# A minibinder against a Bacteroidota DNA repair protein

The target is a DNA repair protein from Bacteroidota, possibly a single domain of it.

Target sequence: METLQIQNDLLNISEIKISYQPKFKASERPQISCSKQGYEIMKAYWNVDTIAFQEEFKILLLNRNNRLLGVYHVGTGGMSGVVVDAKLVFCAALKAAASSIMLFHNHPSGNLKPSTADIQITNRLVQIGKFMDMPILDHIIITPDDGYYSFADEGLI

Starting minibinder: SSLMEAVRDYLKYLLARAMKLKDDDEELVEILVTVAINAVEGRIDGAIRIAESAEKNAKSEEAKEIIREAKDVLKEYRNS

Structure prediction before any mutation:
């Protein structure tokens, strides 16, 4: 049982599905230089059927020129919120050959303010990202409404 | 600390080696990421135990050597 659990965890990299569902032309692959650009890309990508329904945690994977390499869906929340597995975040980044990461999650309620848990997971991922030389550039909270909260814009990153 | 920074740099070096293996050992990469996360969060004994278990089950001698080097740098850090 423990061996099977360990093996399943170790095989998660091969099951990581990094998607790029661009609403952009291939020749205009986005280069993200600020929080708003990241927000616009992820809001357009986000499933309209789930954004008001459940918490989801997703990441944008960027190269050294801040061009989008892919999107990875890290987790979906239950009744007590989304659980983020840091291993999956950084394995996805390695699989994509990413240089940096932007974090995203939604608040179905429309409340843009980060929770204490949001702040704690952000700080944890930032610390790991520094160690791994794959910095977390921002954490952006979105809602079903227009607008976003950016940890970087608010000085939390 | 400067000692943990040296561990970080060496683990990054080992990750780069793992990514270059001809047969692209995904299990090895995941092991090294897990070891690094435990190390950065101060769970050095846990990181060593993960490396020890992985060394025993490694697919190739190259993977085993990389894991052993990760284990050894962490043991040296613990003893310093």
């Amino acid at each position: 049982m423990e061996t099977l659990q360990i093996q399943n965890d170790l095989l998660n990299i091969s099951e990581i599905k990094i998607s790029y569902q661009p609403k952009f032309k291939a020749s205009e692959r986005p280069q993200i230089s600020c929080s708003k650009q990241g927000y616009e890309i992820m809001k357009a990508y986000w499933n309209v059927d789930t954004i008001a329904f459940q918490e989801e945690f997703k990441i944008l994977l960027l190269n050294r020129n801040n061009r989008l390499l892919g999107v990875y869906h890290v987790g979906t929340g239950g009744m007590s919120g989304v659980v983020v597995d840091a291993k999956l975040v950084f394995c996805a980044a390695l699989k994509a050959a990413a240089s940096s990461i932007m974090l995203f999650h939604n608040h179905p309620s429309g409340n843009l303010k980060p929770s204490t848990a949001d702040i704690q997971i952000t700080n944890r991922l930032v610390q790991i990202g520094k160690f791994m030389d794959m910095p977390i550039l921002d954490h952006i909270i979105i809602t079903p409404d227009d607008g976003y909260y950016s940890f970087a814009d608010e000085g939390l990153i | 600390s400067s000692l943990m920074e040296a561990v970080r740099d060496y683990l990054k070096y080992l990750l780069a080696r793992a990514m270059k293996l001809k047969d692209d050992d995904e299990e090895l990469v995941e092991i090294l990421v897990t070891v690094a996360i435990n190390a950065v969060e101060g769970r050095i004994d846990g990181a060593i135990r993960i490396a020890e278990s992985a060394e025993k089950n490694a697919k190739s001698e190259e993977a085993k050597e990389i894991i052993r080097e990760a284990k050894d740098v962490l043991k040296e850090y613990r003893n310093s």

All structures and binding effects described here are computed predictions, not laboratory measurements.

## Helices 1 and 2 along the target's surface

The first mutant carries E26D, in binder helix 2, and scores above the starting design. E26 has no stable contact with the target, whereas D26 rests against the target's I13 and forms a salt bridge with its K95. Aspartate keeps the negative charge on a side chain one carbon shorter, which apparently places the carboxylate better for that lysine. This mutant becomes the working design.

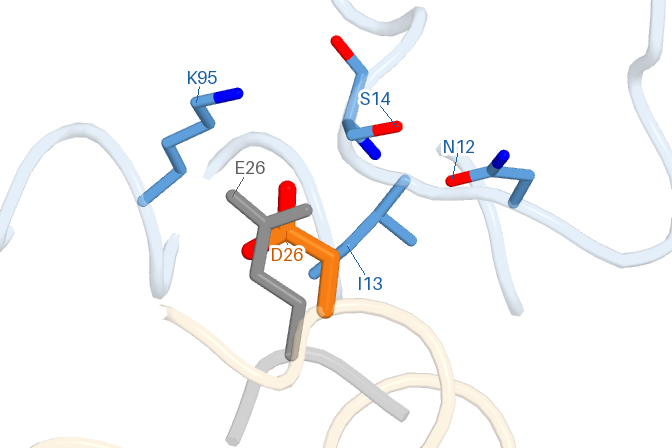
E26D near target I13 and K95, with the old side chain in gray, the new one in orange and target residues in blue. Dashes in these pictures mark polar contacts in a single prediction; the text goes by what most predictions agree on, which may be fewer bonds.

Combining M4V and L11F in helix 1 with V29A in helix 2 gives a mutant that scores below the working design. The binder's M4 and L11 both lie against the target's F131, and neither the shorter valine nor the bulkier phenylalanine keeps that contact. Position 29 merely trades a faint touch on target L94 for one on I13. Lost cover over the F131 ring is a plausible cost, though the mutations are not tested separately.

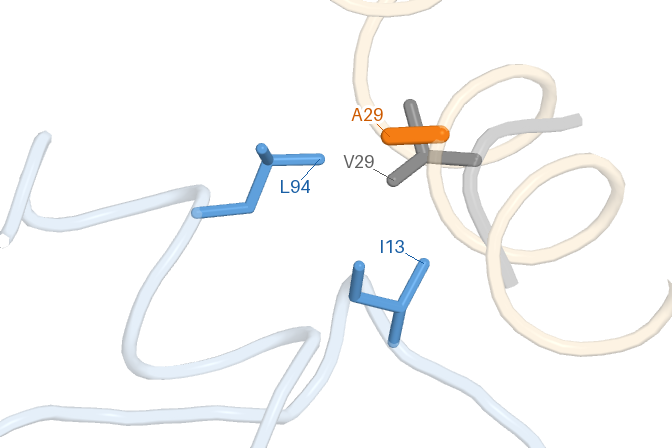
V29A with target I13 and L94.

E30H, V33A and E41L, all in helix 2, together score far below the working design. The mutant has no reliably predicted binding position, so only the original contacts can be read: E30 against target K87, V33 against K87 and C91, and E41 in a salt bridge with R124. Removing two acids beside basic target residues while shrinking a nonpolar contact could hurt in several ways.

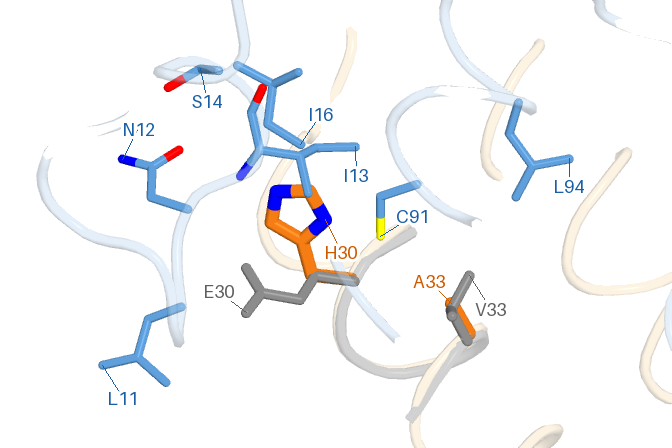
E30H and V33A, laid onto the earlier design's pose, near target I13, C91 and L94.

A mutant with R8Q in helix 1 and D26H and E30I in helix 2 scores below the working design. Q8 lies on the target's F131 as the arginine did. H26, however, only grazes target L10 and I13, and the salt bridge to K95 is gone. I30 leaves target K87 for D9 and I13, while the binder's T34 settles against K87. Given the benefit of E26D, losing the bridge is a likely contributor.

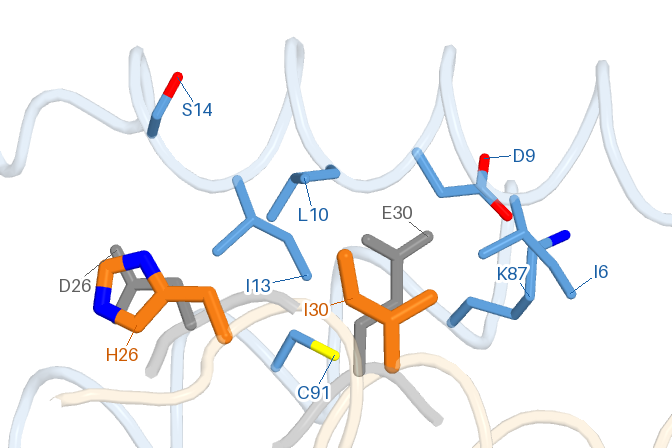
E30I and D26H among target D9, L10, I13 and K87.

## The surface around target R124 and F131

On its own, E41K scores far below the working design. The binder's E41 lies along the target's R124 and pairs with its charge, but with lysine there the binder cannot be placed with confidence. The mutation both removes a salt bridge and brings a positive charge toward an arginine, which suggests that charge complementarity matters greatly at this site.

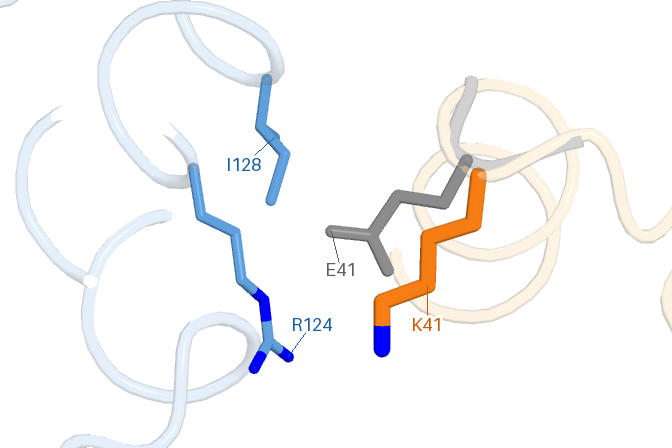
E41K beside target R124 and I128.

The mutant bearing L15A in helix 1 with E30D and E41T in helix 2 also lands far below the working design, and its binding position is uncertain. Before mutation, L15 brushes target L94 and M132, E30 rests on K87, and E41 pairs with R124. Threonine cannot form that ion pair, a loss shared with the earlier mutants at position 41, although the other two mutations may add to the damage.

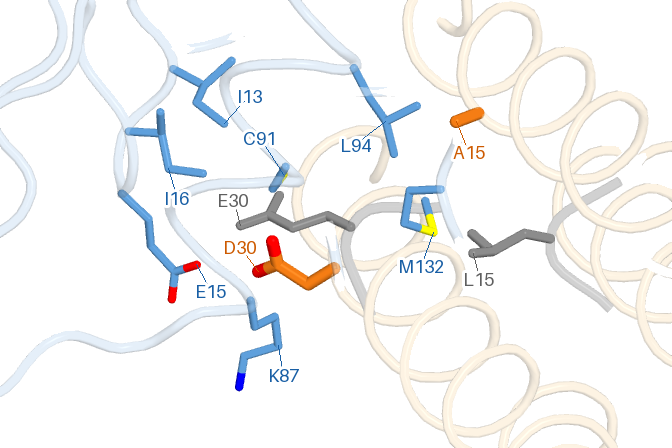
E30D and L15A with target I13, K87, C91, L94 and M132.

With M4W, V40T and E41W, the binder scores far below the working design. W41 lies against target A86, R124 and I128 and hydrogen-bonds to the R124 backbone, but offers no salt bridge. W4 loses the methionine's contact with target F131, and the more polar T40 shifts from F131 to Q127 and I128. The binder's K12 now reaches F131. In this combination, added packing apparently cannot make up for the lost charge pair and the nonpolar contacts given up.

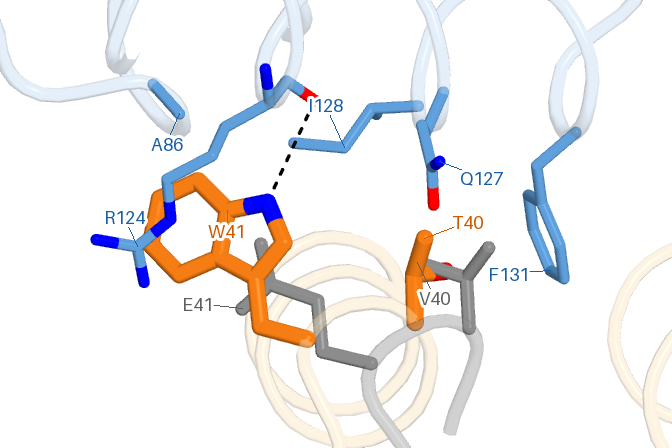
E41W and V40T against target A86, R124, Q127, I128 and F131.

Pairing K12G in helix 1 with R43A, in the loop after helix 2, puts the mutant below the working design. Glycine gives up the lysine's packing and salt bridge with target D133, and it also tends to destabilize helices. Alanine removes a positive charge close to the target's R124 and makes no lasting contact. Any relief of repulsion there seems to be outweighed, perhaps by the cost of the glycine.

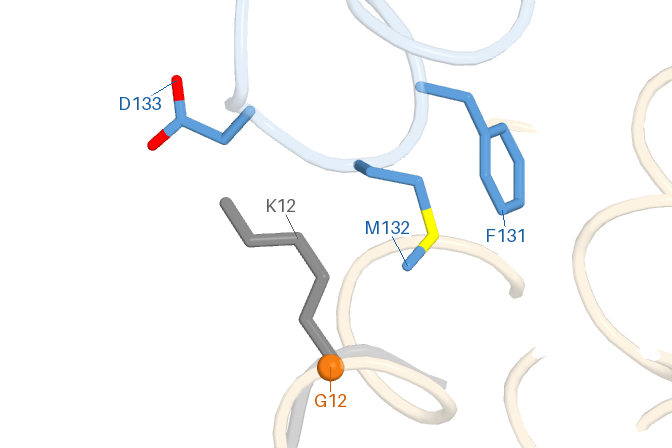
K12G near target F131, M132 and D133.

Two helix 1 mutations, R8M and L15F, jointly score below the working design. M8 stays on the target's F131, and F15 presses on L94 and M132, which the leucine only skimmed. The binder's V33 also gains contact with M132. Against these gains, K12 loses its salt bridge to target D133 and A36 loses its contact with F131. The larger ring may improve its own fit while disturbing its neighbors, but its effect cannot be separated from that of R8M.

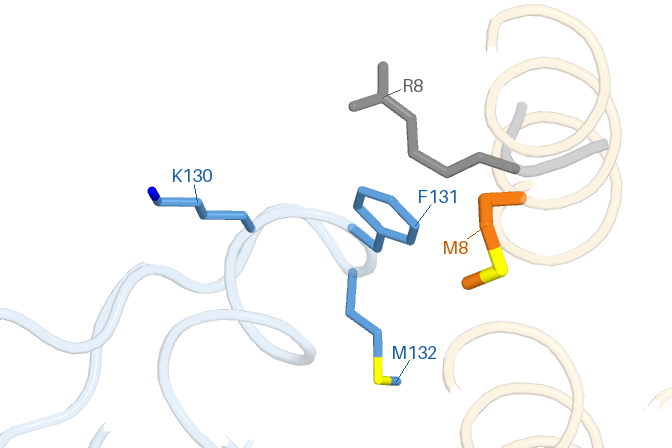
R8M alongside target K130, F131 and M132.

## Helix 2 opposite target K87 and I13

T34D alone scores about level with the working design and is not kept. The threonine just reaches the target's K87, while the aspartate sits against it, and the binder's L15 moves closer to target L94. An acid beside a lysine looks attractive, but no salt bridge appears, and the closer contacts bring no clear predicted benefit.

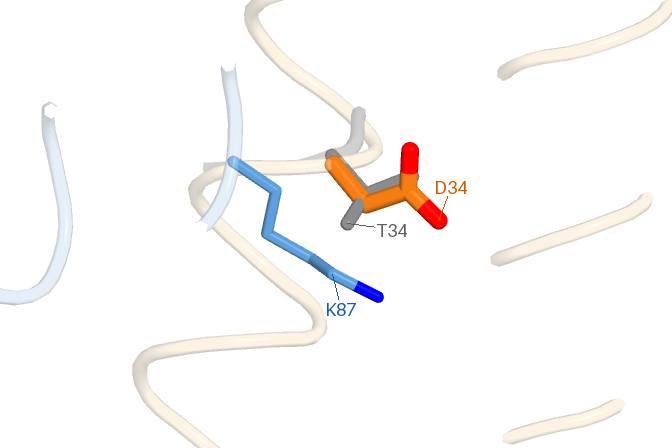
T34D next to target K87.

The single mutation E30A likewise scores about the same as the working design, which stays as it is. The glutamate's contact with target K87 gives way to a contact between the alanine and target I13. Position 30 therefore appears not to need an acid, and a small, helix-favoring side chain serves about as well.

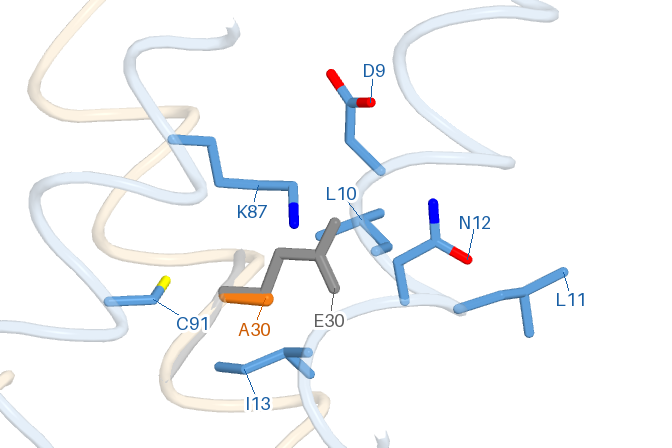
E30A with target L10, I13, K87 and C91.

M4V, E30R and R43Y make a mutant that scores far below the working design. V4 again fails to reach the target's F131. R30 lies on target C91 in place of K87, Y43 finds no stable partner, and the binder's V40 gains contact with target Q127. Since alanine is tolerated at position 30, the missing glutamate is an unlikely cause. A bulky positive group near target K87 may be unfavorable, but the contacts do not fully explain so large a drop.

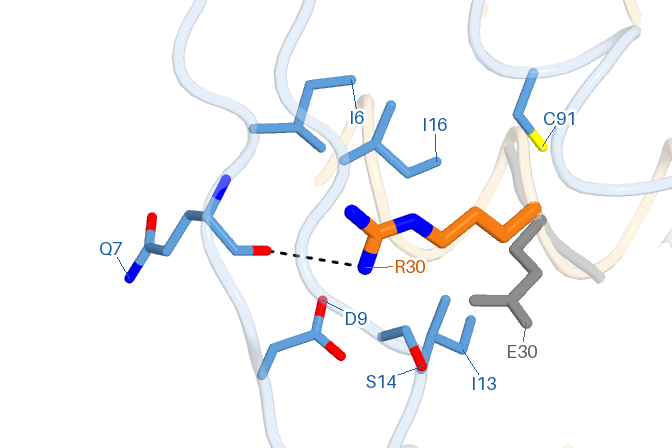
E30R near target D9, I13 and C91.

## The target's nonpolar patch and its borders

Together, K12L and M19L in helix 1 and A36I in helix 2 score above the working design. L12 gives up the salt bridge with target D133 and lies on M132. I36 keeps the alanine's contact with target F131 and extends to M132, while L19 only grazes L94. Elsewhere, the binder's L15 settles on target L94, R8 hydrogen-bonds to the F131 backbone, and the V40 backbone hydrogen-bonds to Q127.

Fuller nonpolar cover of target F131 and M132 is a reasonable explanation, though no single mutation can be credited. The D133 bridge is evidently dispensable in this setting. All three mutations pass into the working design.

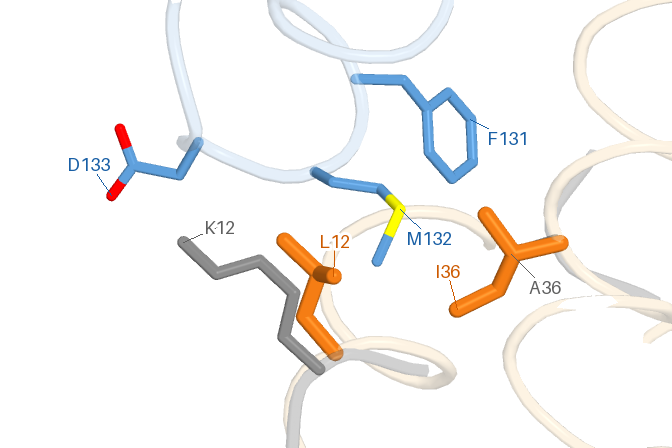
K12L and A36I around target F131, M132 and D133.

The combination of L19Y, V40A and E41A scores far below the new working design and yields no trustworthy binding position. L19 had only a light contact with target L94, but V40 lay across Q127, I128 and F131, and E41 paired with R124. Two neighboring alanines remove most of that packing along with the charge, which probably matters more than the tyrosine.

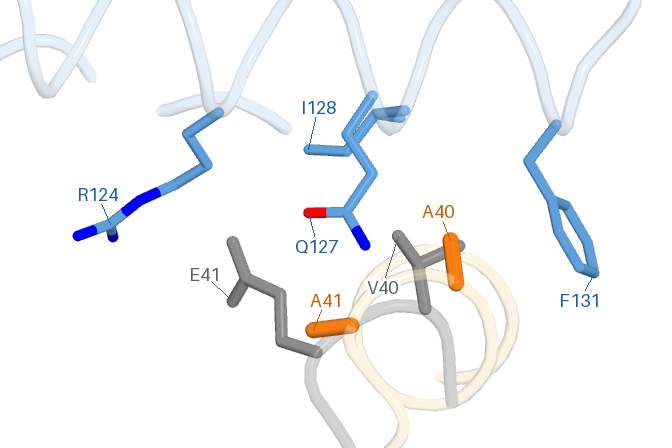
V40A and E41A facing target R124, Q127, I128 and F131.

E41D, accompanied by S53T in helix 3, scores below the working design. Position 53 has no stable target contact before or after. D41 keeps the salt bridge with target R124 but no longer lies along the arginine, and the binder's V40 loses its backbone hydrogen bond to target Q127. The drop is smaller than in mutants lacking an acid at 41, suggesting that charge matters most and that glutamate's extra length improves the fit.

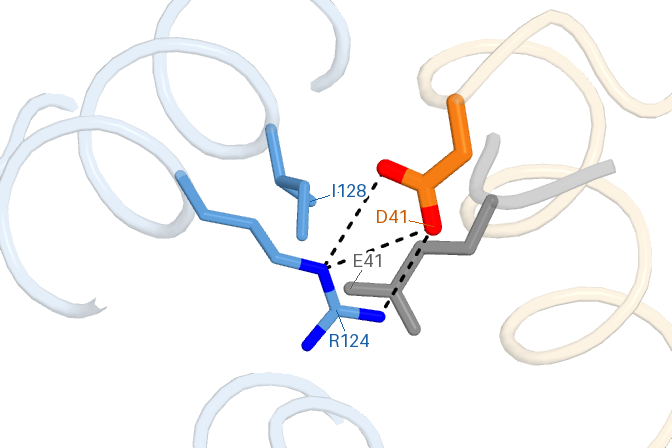
E41D with target R124 and I128.

When I37E and V40S are introduced in helix 2, the mutant falls far below the working design, with no dependable placement on the target. I37 had nestled among target A86, K87 and I128, and V40 had covered Q127, I128 and F131. Putting a charged and a small polar side chain on this largely nonpolar surface probably sacrifices packing and makes water more costly to shed.

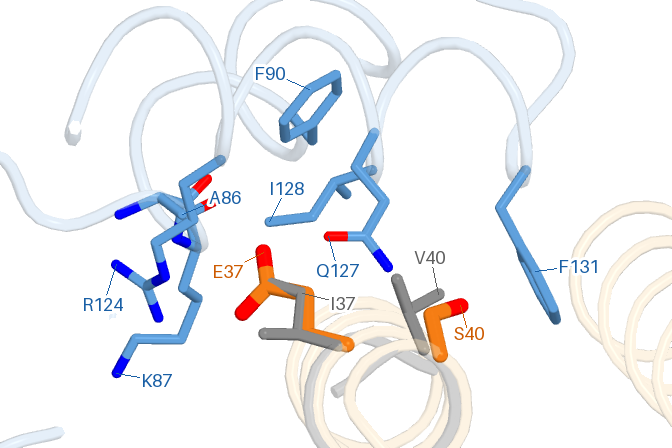
I37E and V40S, laid onto the earlier design's pose, near target A86, K87, I128 and F131.

A mutant carrying E30A and A39I, both in helix 2, scores above the working design. By this stage E30 touches target I13 and forms a salt bridge with K87, and the alanine keeps only the I13 contact. I39 reaches the target's F131, where A39 had no lasting contact. The binder's I31 now meets target L10, and helix 3 joins in, with R49 forming a salt bridge to target E2 and I50 resting on I6. The V40 backbone hydrogen bond to target Q127 is lost.

E30A alone made little difference earlier, which points toward A39I, but the background has changed and the two may cooperate. Both are kept.

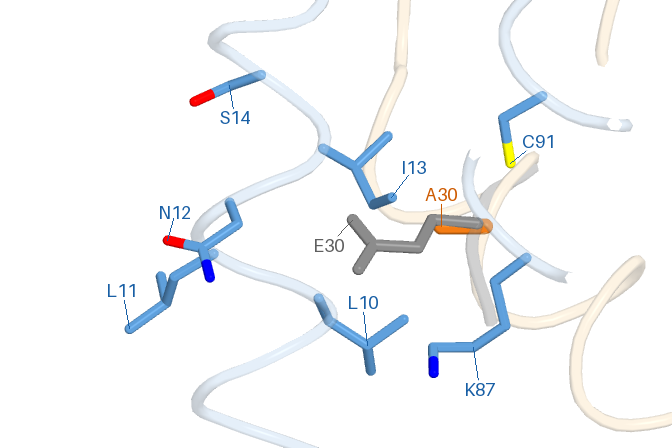
E30A near target L10, I13, K87 and C91.

## The assembled interface

This mutant is the best design overall. With E26D, K12L, M19L, A36I, E30A and A39I, it scores far above the starting design, and its interface is predicted with confidence.

Final sequence: SSLMEAVRDYLLYLLARALKLKDDDDELVAILVTVIINIVEGRIDGAIRIAESAEKNAKSEEAKEIIREAKDVLKEYRNS

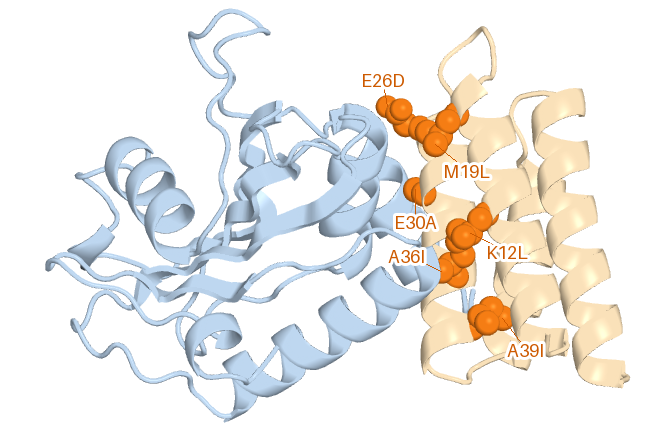
The whole final complex, with the target in pale blue, the binder in pale orange and side chains that differ from the start as orange spheres.

The predictions favor a nonpolar core flanked by well-placed acids. Binder I36, I39 and V40 surround the target's F131, with R8 lying on it and hydrogen-bonding to its backbone. L12 and I36 cover target M132, and L15 and L19 meet L94. V33 rests on target K87 and C91, and I37 on A86, K87 and I128. Aliphatic side chains suit this core, although most of the evidence comes from combined mutations.

At the flanks, the predictions favor glutamate at binder position 41 for target R124, and aspartate at 26 for K95. Alanine suffices at 30, while I31, R49 and I50 extend the interface to target L10, E2 and I6, respectively.

The clearest thing to avoid is a positive charge at binder position 41, and every mutant without an acid there scores far below its working design. Less certainly, the predictions disfavor small or polar replacements for binder I37 and V40, glycine at 12, histidine at 26, and mutations that pull helix 1 off the target's F131.